Target, the LytTR family DNA-binding domain-containing protein from Imperialibacter (possibly one domain of it): MDNFIFVKTGKSFVKIDSNDLVVIKGLGNYVQLQTTDCQKHTVYKSLKGVIEKLPDDFMRVHNSYIVNIRHIDKVEDNHVFIAGEKISVSSNYRQCLLERIEQHQL

Starting binder, a minibinder of 71 residues: NLFLKKIKKKIENGEDLEEVFSQIFYYEDSLEEEGGGEKTKEDLAEIKELKKLLVKKFLKQEEEEEKKKSQ

The two are predicted to dock like this:
């Protein structure tokens, strides 16, 4: 479990604090990491490979999406609203997401 | 498939790539609900190729942004 990661972008390794990661989108054998500053980094990794390196705040909500629960704005009608996006939660992930929300519910 | 042909053109032109990613994702979900017909398998194979093309576009954009920062 890491509080930060390095991603290779062209010739550089870019350090990313895990708290700055918002959404991770699956694209075949690649993932696109989206950060709080709206920058995007496309890297050769699977969604499974990425989530194993990230803290427990990151949850898979769809076969193609991982979200950082610290940045979720709301959850409504099996959709996550995050970073101006509306992401449908697949049926396989709905119960896990609800249980995680309940852990933080007042 | 006219929808996938339109998506391919948008990717090739670099147009609306975030919307395109979302459209591919929703279409793929609908195909998985329909099951494994031959037409569905052809569309899933084309979606796999479209995702590769989309990755090339994102990587090229990221490379171009890096070059601008270096100048």

All the structures and binding outcomes discussed here come from computer models, and none has been measured.

## V55W

What happens when Val55, on the binder's third helix, becomes the much larger Trp? The candidate is expected to be a weaker binder, so the template stays as it was. Val55 packs against the target's Leu27 and Tyr30, whereas Trp55 has no reliably modelled position. Trp may simply be too bulky for this spot.

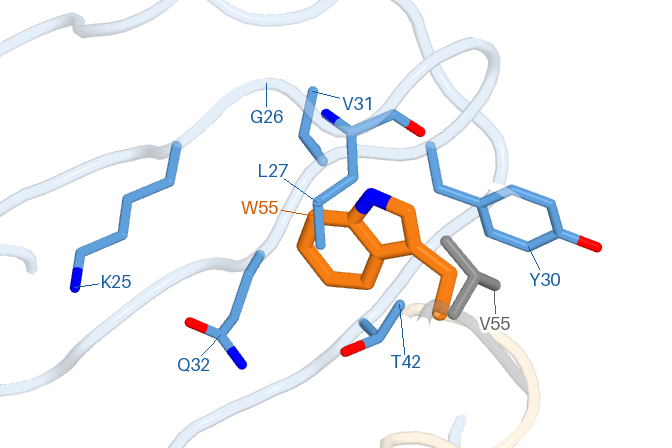
V55W laid onto the earlier design's pose, near the target's Leu27, Tyr30 and Thr42, with the old side chain gray, the new one orange and target residues blue. Here and below, any dashes link polar atoms that lie close in one sampled model; a bond that most other predictions lack is treated as absent in the text.

## E18N/E66R

Can two Glu residues be replaced at once, Glu18 on helix 2 by neutral Asn and Glu66 on helix 3 by positive Arg? Predicted affinity is higher, and the pair enters the template. Glu18 had salt bridges to the target's Lys25 and Lys40 but also sat near its Glu85, a like charge; Asn18 only grazes Lys40. Glu66 hydrogen-bonded to the target's Ser12, while Arg66 packs against Thr9. Relief from the repulsion at Glu85 may help, but the two substitutions cannot be separated.

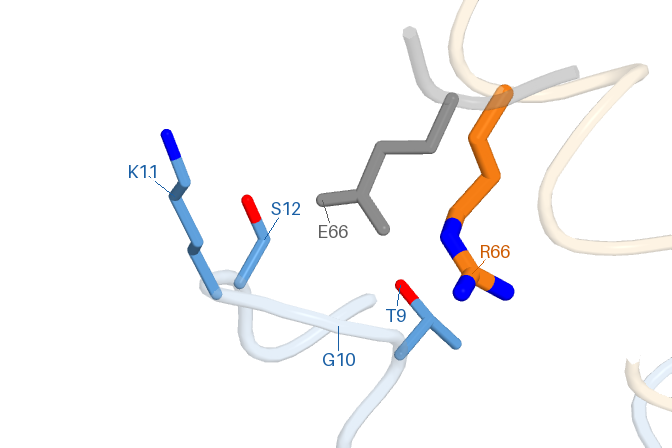
E66R beside the target's Thr9, Gly10, Lys11 and Ser12.

## E28R

Does it matter if Glu28, on helix 2, swaps its negative charge for the positive charge of Arg? It does: this candidate is expected to be a much weaker binder, and the template keeps Glu28. Yet Glu28 has no steady contact with the target, and Arg28 cannot be placed with confidence. The contacts leave this large drop unexplained.

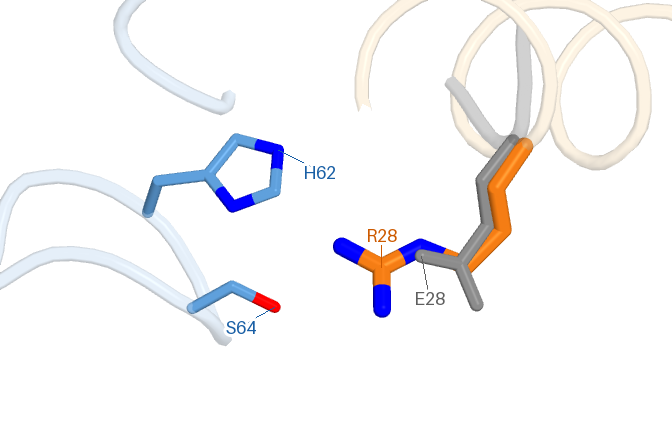
E28R laid onto the earlier design's pose, near the target's His62 and Ser64.

## Y26E/E62D

How does the binder fare with Tyr26 on helix 2 changed to Glu, and Glu62 on helix 3 shortened to Asp? It ranks lower in the predictions, and neither change is kept. Tyr26 uses its side chain to hydrogen-bond to the backbone of the target's Lys86. Glu62 packs along Lys40, His41 and Thr42, and hydrogen-bonds to both the side chain and the backbone of Thr42. The new contacts are too uncertain to read. Asp is shorter than Glu and may not reach as well, but the blame cannot be divided.

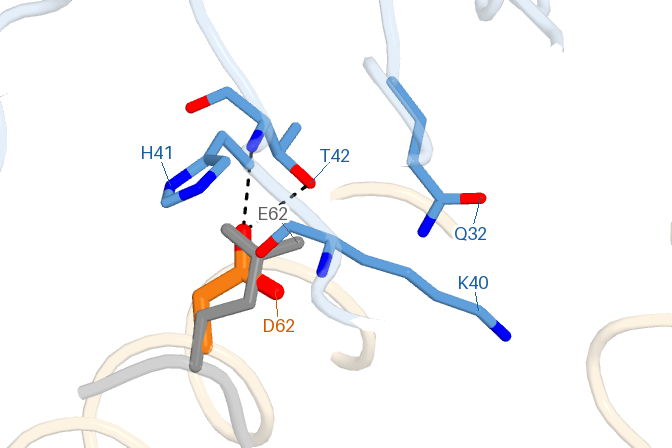
E62D near the target's Gln32, Lys40, His41 and Thr42.

## K51R/R66E

On helix 3, what if Lys51 becomes Arg, keeping its charge, while Arg66 goes back to Glu? Predicted affinity is lower, and the template is unchanged. Lys51 merely brushes the target's Gly28, while Arg66 packs against Thr9; neither replacement has a dependable modelled position. Losing the Arg66 contact may be part of the cost, though the pair was tested only together.

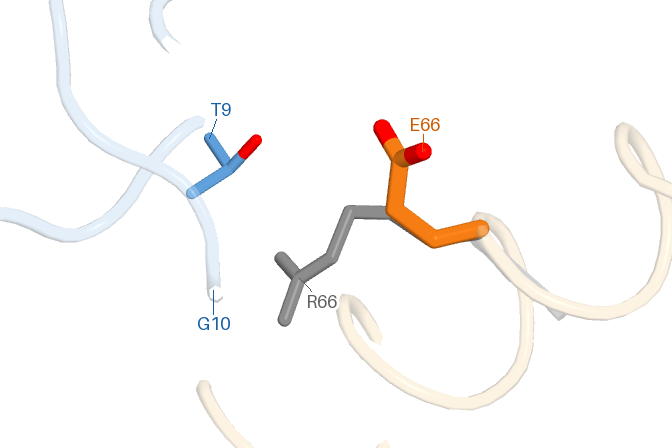
R66E beside the target's Thr9 and Gly10.

## V55G

And if Val55 is cut back to Gly, with no side chain at all? Predicted affinity hardly moves, and the template still carries Val55. Contact with the target's Leu27 and Tyr30 shrinks to a light touch, now shared with Thr42. Elsewhere, the binder's Lys51 gains a hydrogen bond to Ser64 and Lys56 packs against Tyr30, while Asp29 loses its packing on His62 and Leu59 its packing on Tyr30. These gains and losses may roughly cancel.

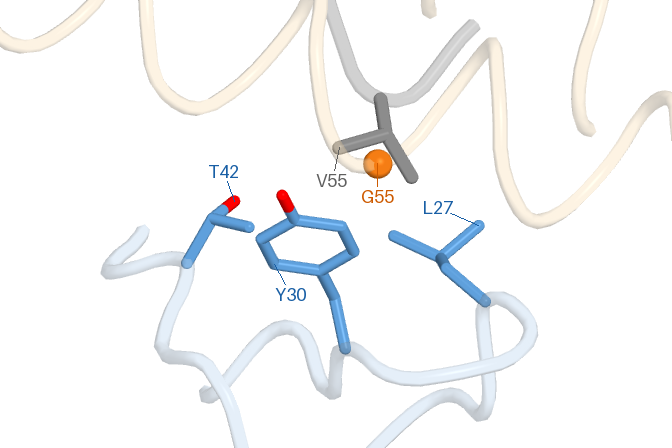
V55G near the target's Leu27, Tyr30 and Thr42.

## L59F

Would an aromatic ring serve better than Leu at position 59, on helix 3? The candidate ranks lower in the predictions, so Leu59 stays. Phe59 still packs against the same target residues, Tyr30 and Thr42. The binder's Lys69 gains packing on Gln39, and Asp29 loses its packing on His62. These contacts explain little; the larger ring may just fit less comfortably.

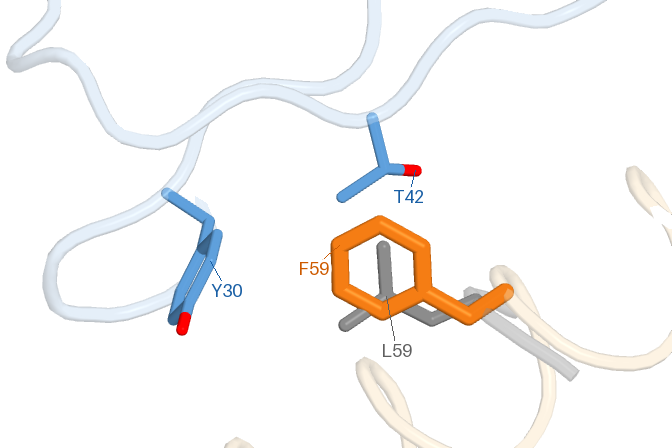
L59F near the target's Tyr30 and Thr42.

## R66N

What does position 66 make of Asn, which is polar like Arg but shorter and uncharged? The candidate is expected to be a weaker binder, and Arg66 is retained. Asn66 exchanges Arg66's packing on the target's Thr9 for a hydrogen bond to that same residue. Tyr26 also loses its hydrogen bond to the backbone of Lys86. The shorter side chain may give up useful contact surface that one hydrogen bond does not repay.

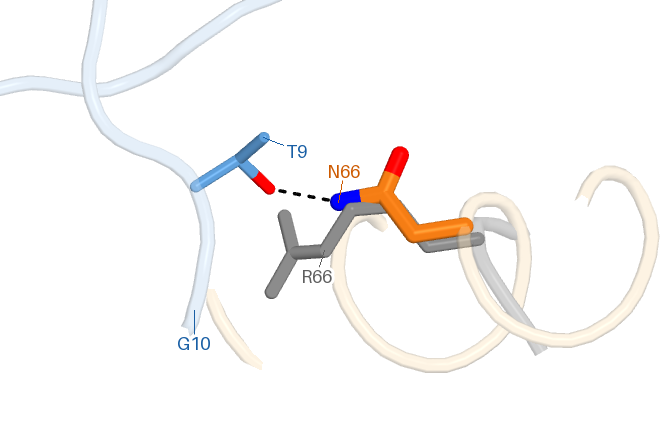
R66N beside the target's Thr9 and Gly10.

## F21Y/E62V

Suppose Phe21, on helix 2, gains a hydroxyl as Tyr while Glu62 becomes the greasy Val: what then? Predicted affinity is much lower, and both original residues remain. Phe21 packs against the target's Lys25 and Leu27, and Glu62 holds its contacts with Lys40, His41 and Thr42. Neither new side chain is placed reliably. Val cannot form Glu62's side-chain hydrogen bonds to Thr42, a likely part of the loss, although this pair alone does not prove it.

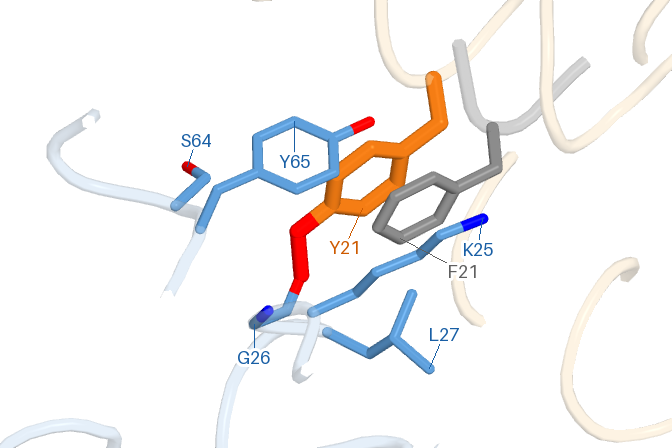
F21Y near the target's Lys25, Gly26, Leu27, Ser64 and Tyr65.

## V55E

Can position 55 take a negative charge? The candidate is expected to be a weaker binder, and the template holds on to Val55. Val55 packs against the target's Leu27 and Tyr30, but the model gives no trustworthy position for Glu55. A charged group is probably a poor match for the greasy side of this patch.

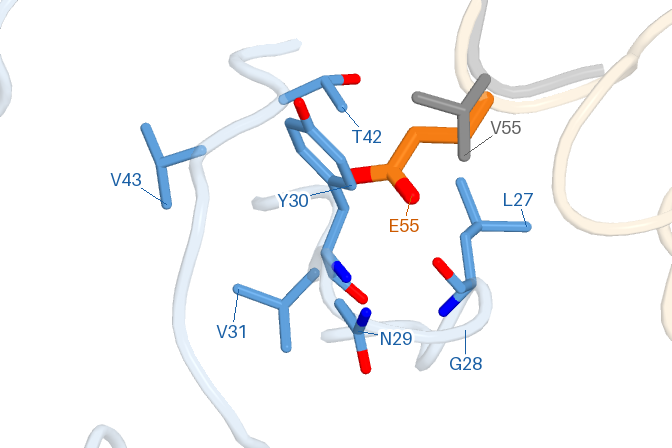
V55E laid onto the earlier design's pose, near the target's Leu27, Tyr30 and Thr42.

## K51T/R66Y

What if helix 3 gives up two positive charges, with Lys51 becoming Thr and Arg66 becoming Tyr? This candidate ranks far lower in the predictions and is set aside. Lys51 has only a faint contact with the target's Gly28, and Arg66 packs against Thr9; the replacements have no clear modelled contacts. Losing positive charge may hurt, but nothing here shows which substitution costs more.

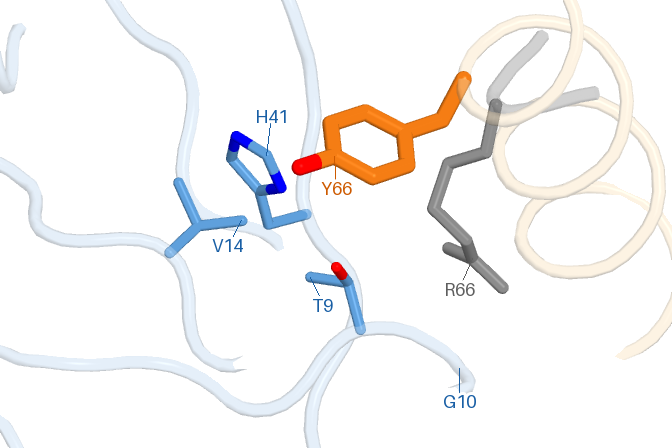
R66Y laid onto the earlier design's pose, near the target's Thr9, Gly10, Val14 and His41.

## F21K/V55E

How would the interface cope with charges at two greasy positions, Lys at 21 and Glu at 55? Predicted affinity is much lower, and the template does not change. Phe21 packs against the target's Lys25 and Leu27, and Val55 against Leu27 and Tyr30; neither charged replacement settles into a clear position. V55E alone had a smaller predicted cost, so F21K probably adds harm, perhaps by placing a positive charge near Lys25.

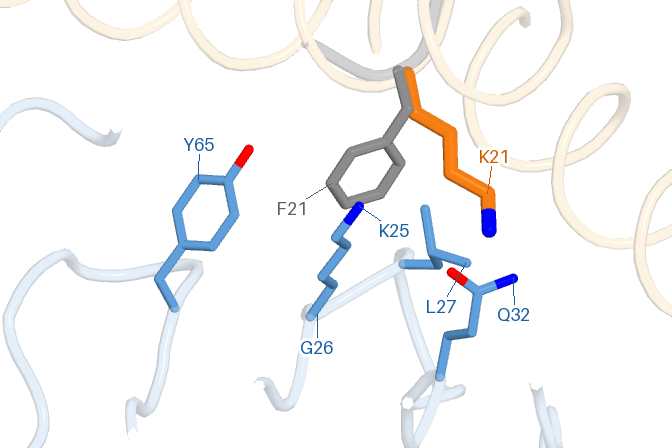
F21K laid onto the earlier design's pose, near the target's Lys25, Gly26, Leu27, Gln32 and Tyr65.

## F21Y/E34Q

Does Tyr21 fare differently when its partner is E34Q, also on helix 2? Predicted affinity comes out about level, and the template stays. Tyr21 packs against the target's Lys25, Gly26, Leu27 and Tyr65, and its side chain hydrogen-bonds to the backbone of Gly26 and Ser64. Position 34 has no steady contact before or after. Asp29 loses its packing on His62, and Leu59 its packing on Tyr30, which may offset what Tyr21 gains.

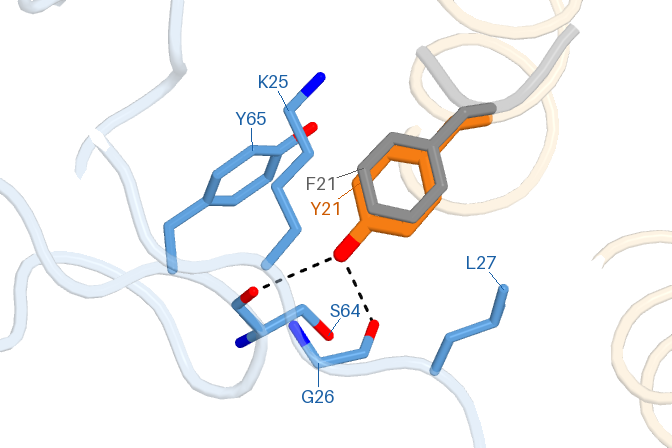
F21Y near the target's Lys25, Gly26, Leu27, Ser64 and Tyr65.

## F58L

What if Phe58, on helix 3, shrinks to Leu? The candidate is expected to be a much stronger binder, and Leu58 joins the template. Phe58 packed against the target's Leu27 and Gln32, while Leu58 only skims them and Thr42. Around it, Asn18 gains a hydrogen bond to Lys25 and packing on Glu85, and Phe21 packs against Gln32. Tyr26 loses its hydrogen bond to the backbone of Lys86, Asp29 its packing on His62 and Leu59 its packing on Tyr30. The smaller side chain may let its neighbors engage better.

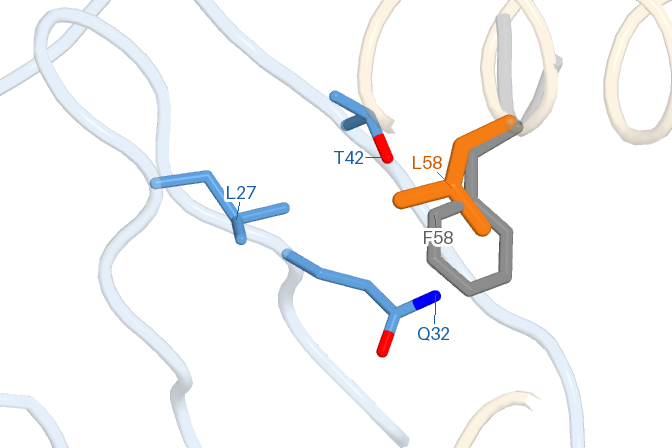
F58L near the target's Leu27, Gln32 and Thr42.

## Y26M/V55L

Can Tyr26 become Met while Val55 grows slightly to Leu? Predicted affinity is much lower, so both substitutions are dropped. In the current template, Tyr26 packs against the target's His62 and Ser88 and hydrogen-bonds through its side chain to the backbone of Ser88. Val55 packs against Leu27 and Tyr30. The new side chains have no dependable positions. Met cannot replace the Tyr hydroxyl's hydrogen bond, which may matter, but Leu55's share is unknown.

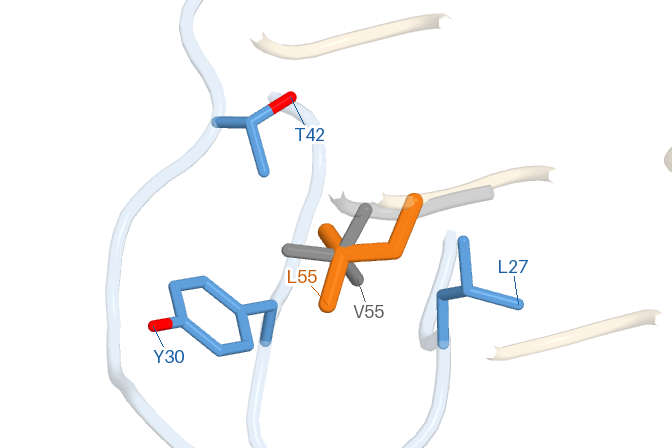
V55L near the target's Leu27, Tyr30 and Thr42.

## F21Y/Y26I

What if Tyr goes in at position 21 and comes out at 26, replaced there by Ile? The candidate ranks far lower in the predictions, and the template is untouched. Tyr21 contacts the target's Lys25, Gly26, Leu27 and Tyr65 and hydrogen-bonds to the backbone of Gly26, but Ile26 has no steady contact. Lys51 gains packing on Leu27; Asn18 loses Glu85, and Phe25 loses His62 and Tyr65. Since F21Y with E34Q came out level on an earlier template, suspicion falls on Y26I, which removes a hydrogen-bonding hydroxyl.

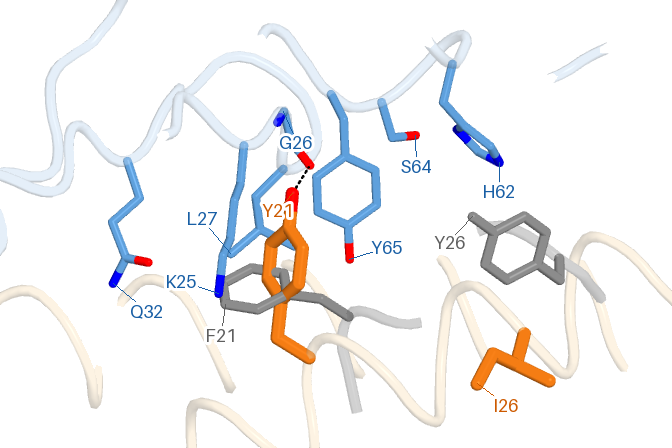
F21Y/Y26I near the target's Lys25, Leu27, Gln32, His62, Ser64 and Tyr65.

## L54R/L58E

Will helix 3 accept charges in place of two Leu residues, Arg at 54 and Glu at 58? The candidate is expected to be a much weaker binder, and both Leu residues stay. Leu54 packs against the target's Leu27, and Leu58 lightly touches Leu27, Gln32 and Thr42. Neither replacement is modelled with confidence. Charge probably suits the surface around Leu27 poorly, though the two effects are not separated.

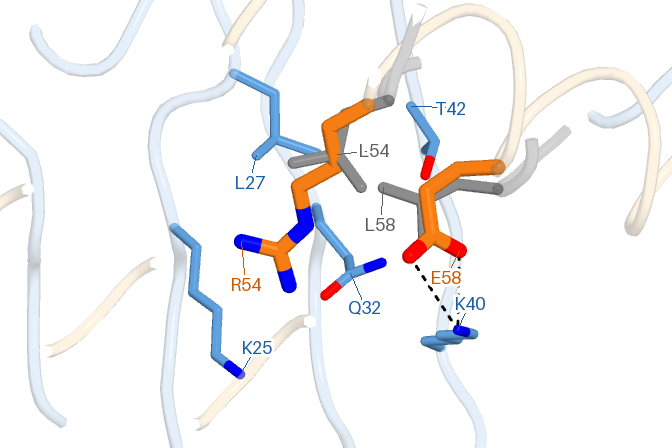
L54R/L58E near the target's Lys25, Leu27, Gln32, Lys40 and Thr42.

## F25V

Last, can Phe25, on helix 2, be trimmed to Val? Predicted affinity is higher, and Val25 enters the template. Phe25 packed against the target's Lys25, Gly26, Leu27, His62, Ser64 and Tyr65; Val25 keeps only Tyr65. Meanwhile Phe21 gains Gly26 and Tyr65, and Leu58 packs against Leu27. Asn18 loses Glu85, Phe21 loses Gln32 and Tyr26 loses His62. The smaller side chain may make room for Phe21 and Leu58.

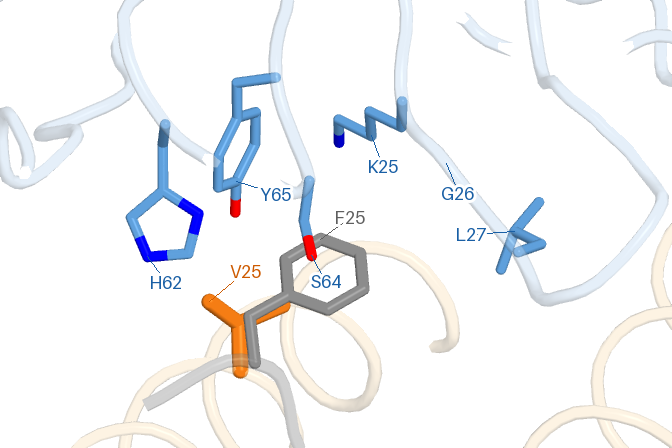
F25V near the target's Lys25, Gly26, Leu27, His62, Ser64 and Tyr65.

## The design that results

The best design overall is this last template, which carries E18N/E66R/F58L/F25V and is predicted to bind far more strongly than the starting one: NLFLKKIKKKIENGEDLNEVFSQIVYYEDSLEEEGGGEKTKEDLAEIKELKKLLVKKLLKQEEEERKKKSQ

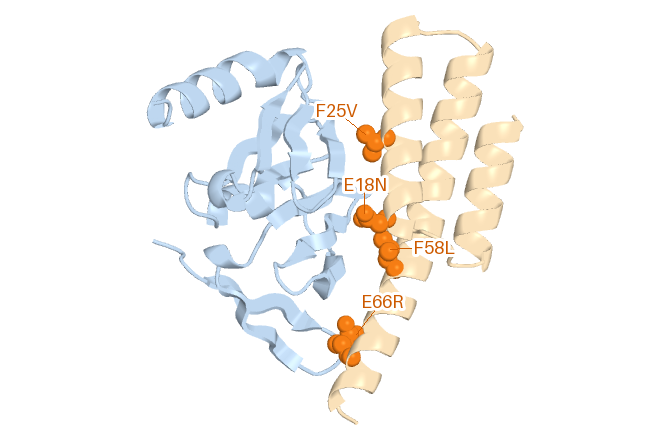
The whole final complex, with the target pale blue, the binder pale orange and the side chains that differ from the start as orange spheres.

## What this target wants from a binder

The predictions favor a greasy center built on the target's Leu27, with Phe21, Leu54, Val55 and Leu58 gathered around it and Leu59 beside Thr42. Size needs care here. Leu beats Phe at 58 and 59, and Val beats Phe at 25, each tested alone. Position 55 tolerates Gly but not Trp or Glu. Position 21 seems to accept either Phe or Tyr, while Lys there looks harmful, though it was tried only alongside V55E.

Around that center, polar groups need the right shape. Glu62 suits Lys40, His41 and Thr42, and both candidates that altered it ranked lower, always with a second substitution. Tyr26 looks worth keeping for its side-chain hydrogen bonding, with the same caveat. Arg66 is favored beside Thr9: Asn alone is worse, and Glu and Tyr fell in pairs. Asn18 arrived together with Arg66, so its own value is unproven.

The predictions advise against charges facing Leu27, and against E28R, whose large cost the contacts do not explain. They also suggest that filling more space is not the same as binding better: two of the favored substitutions made a side chain smaller and reduced its own contacts, while its neighbors gained some.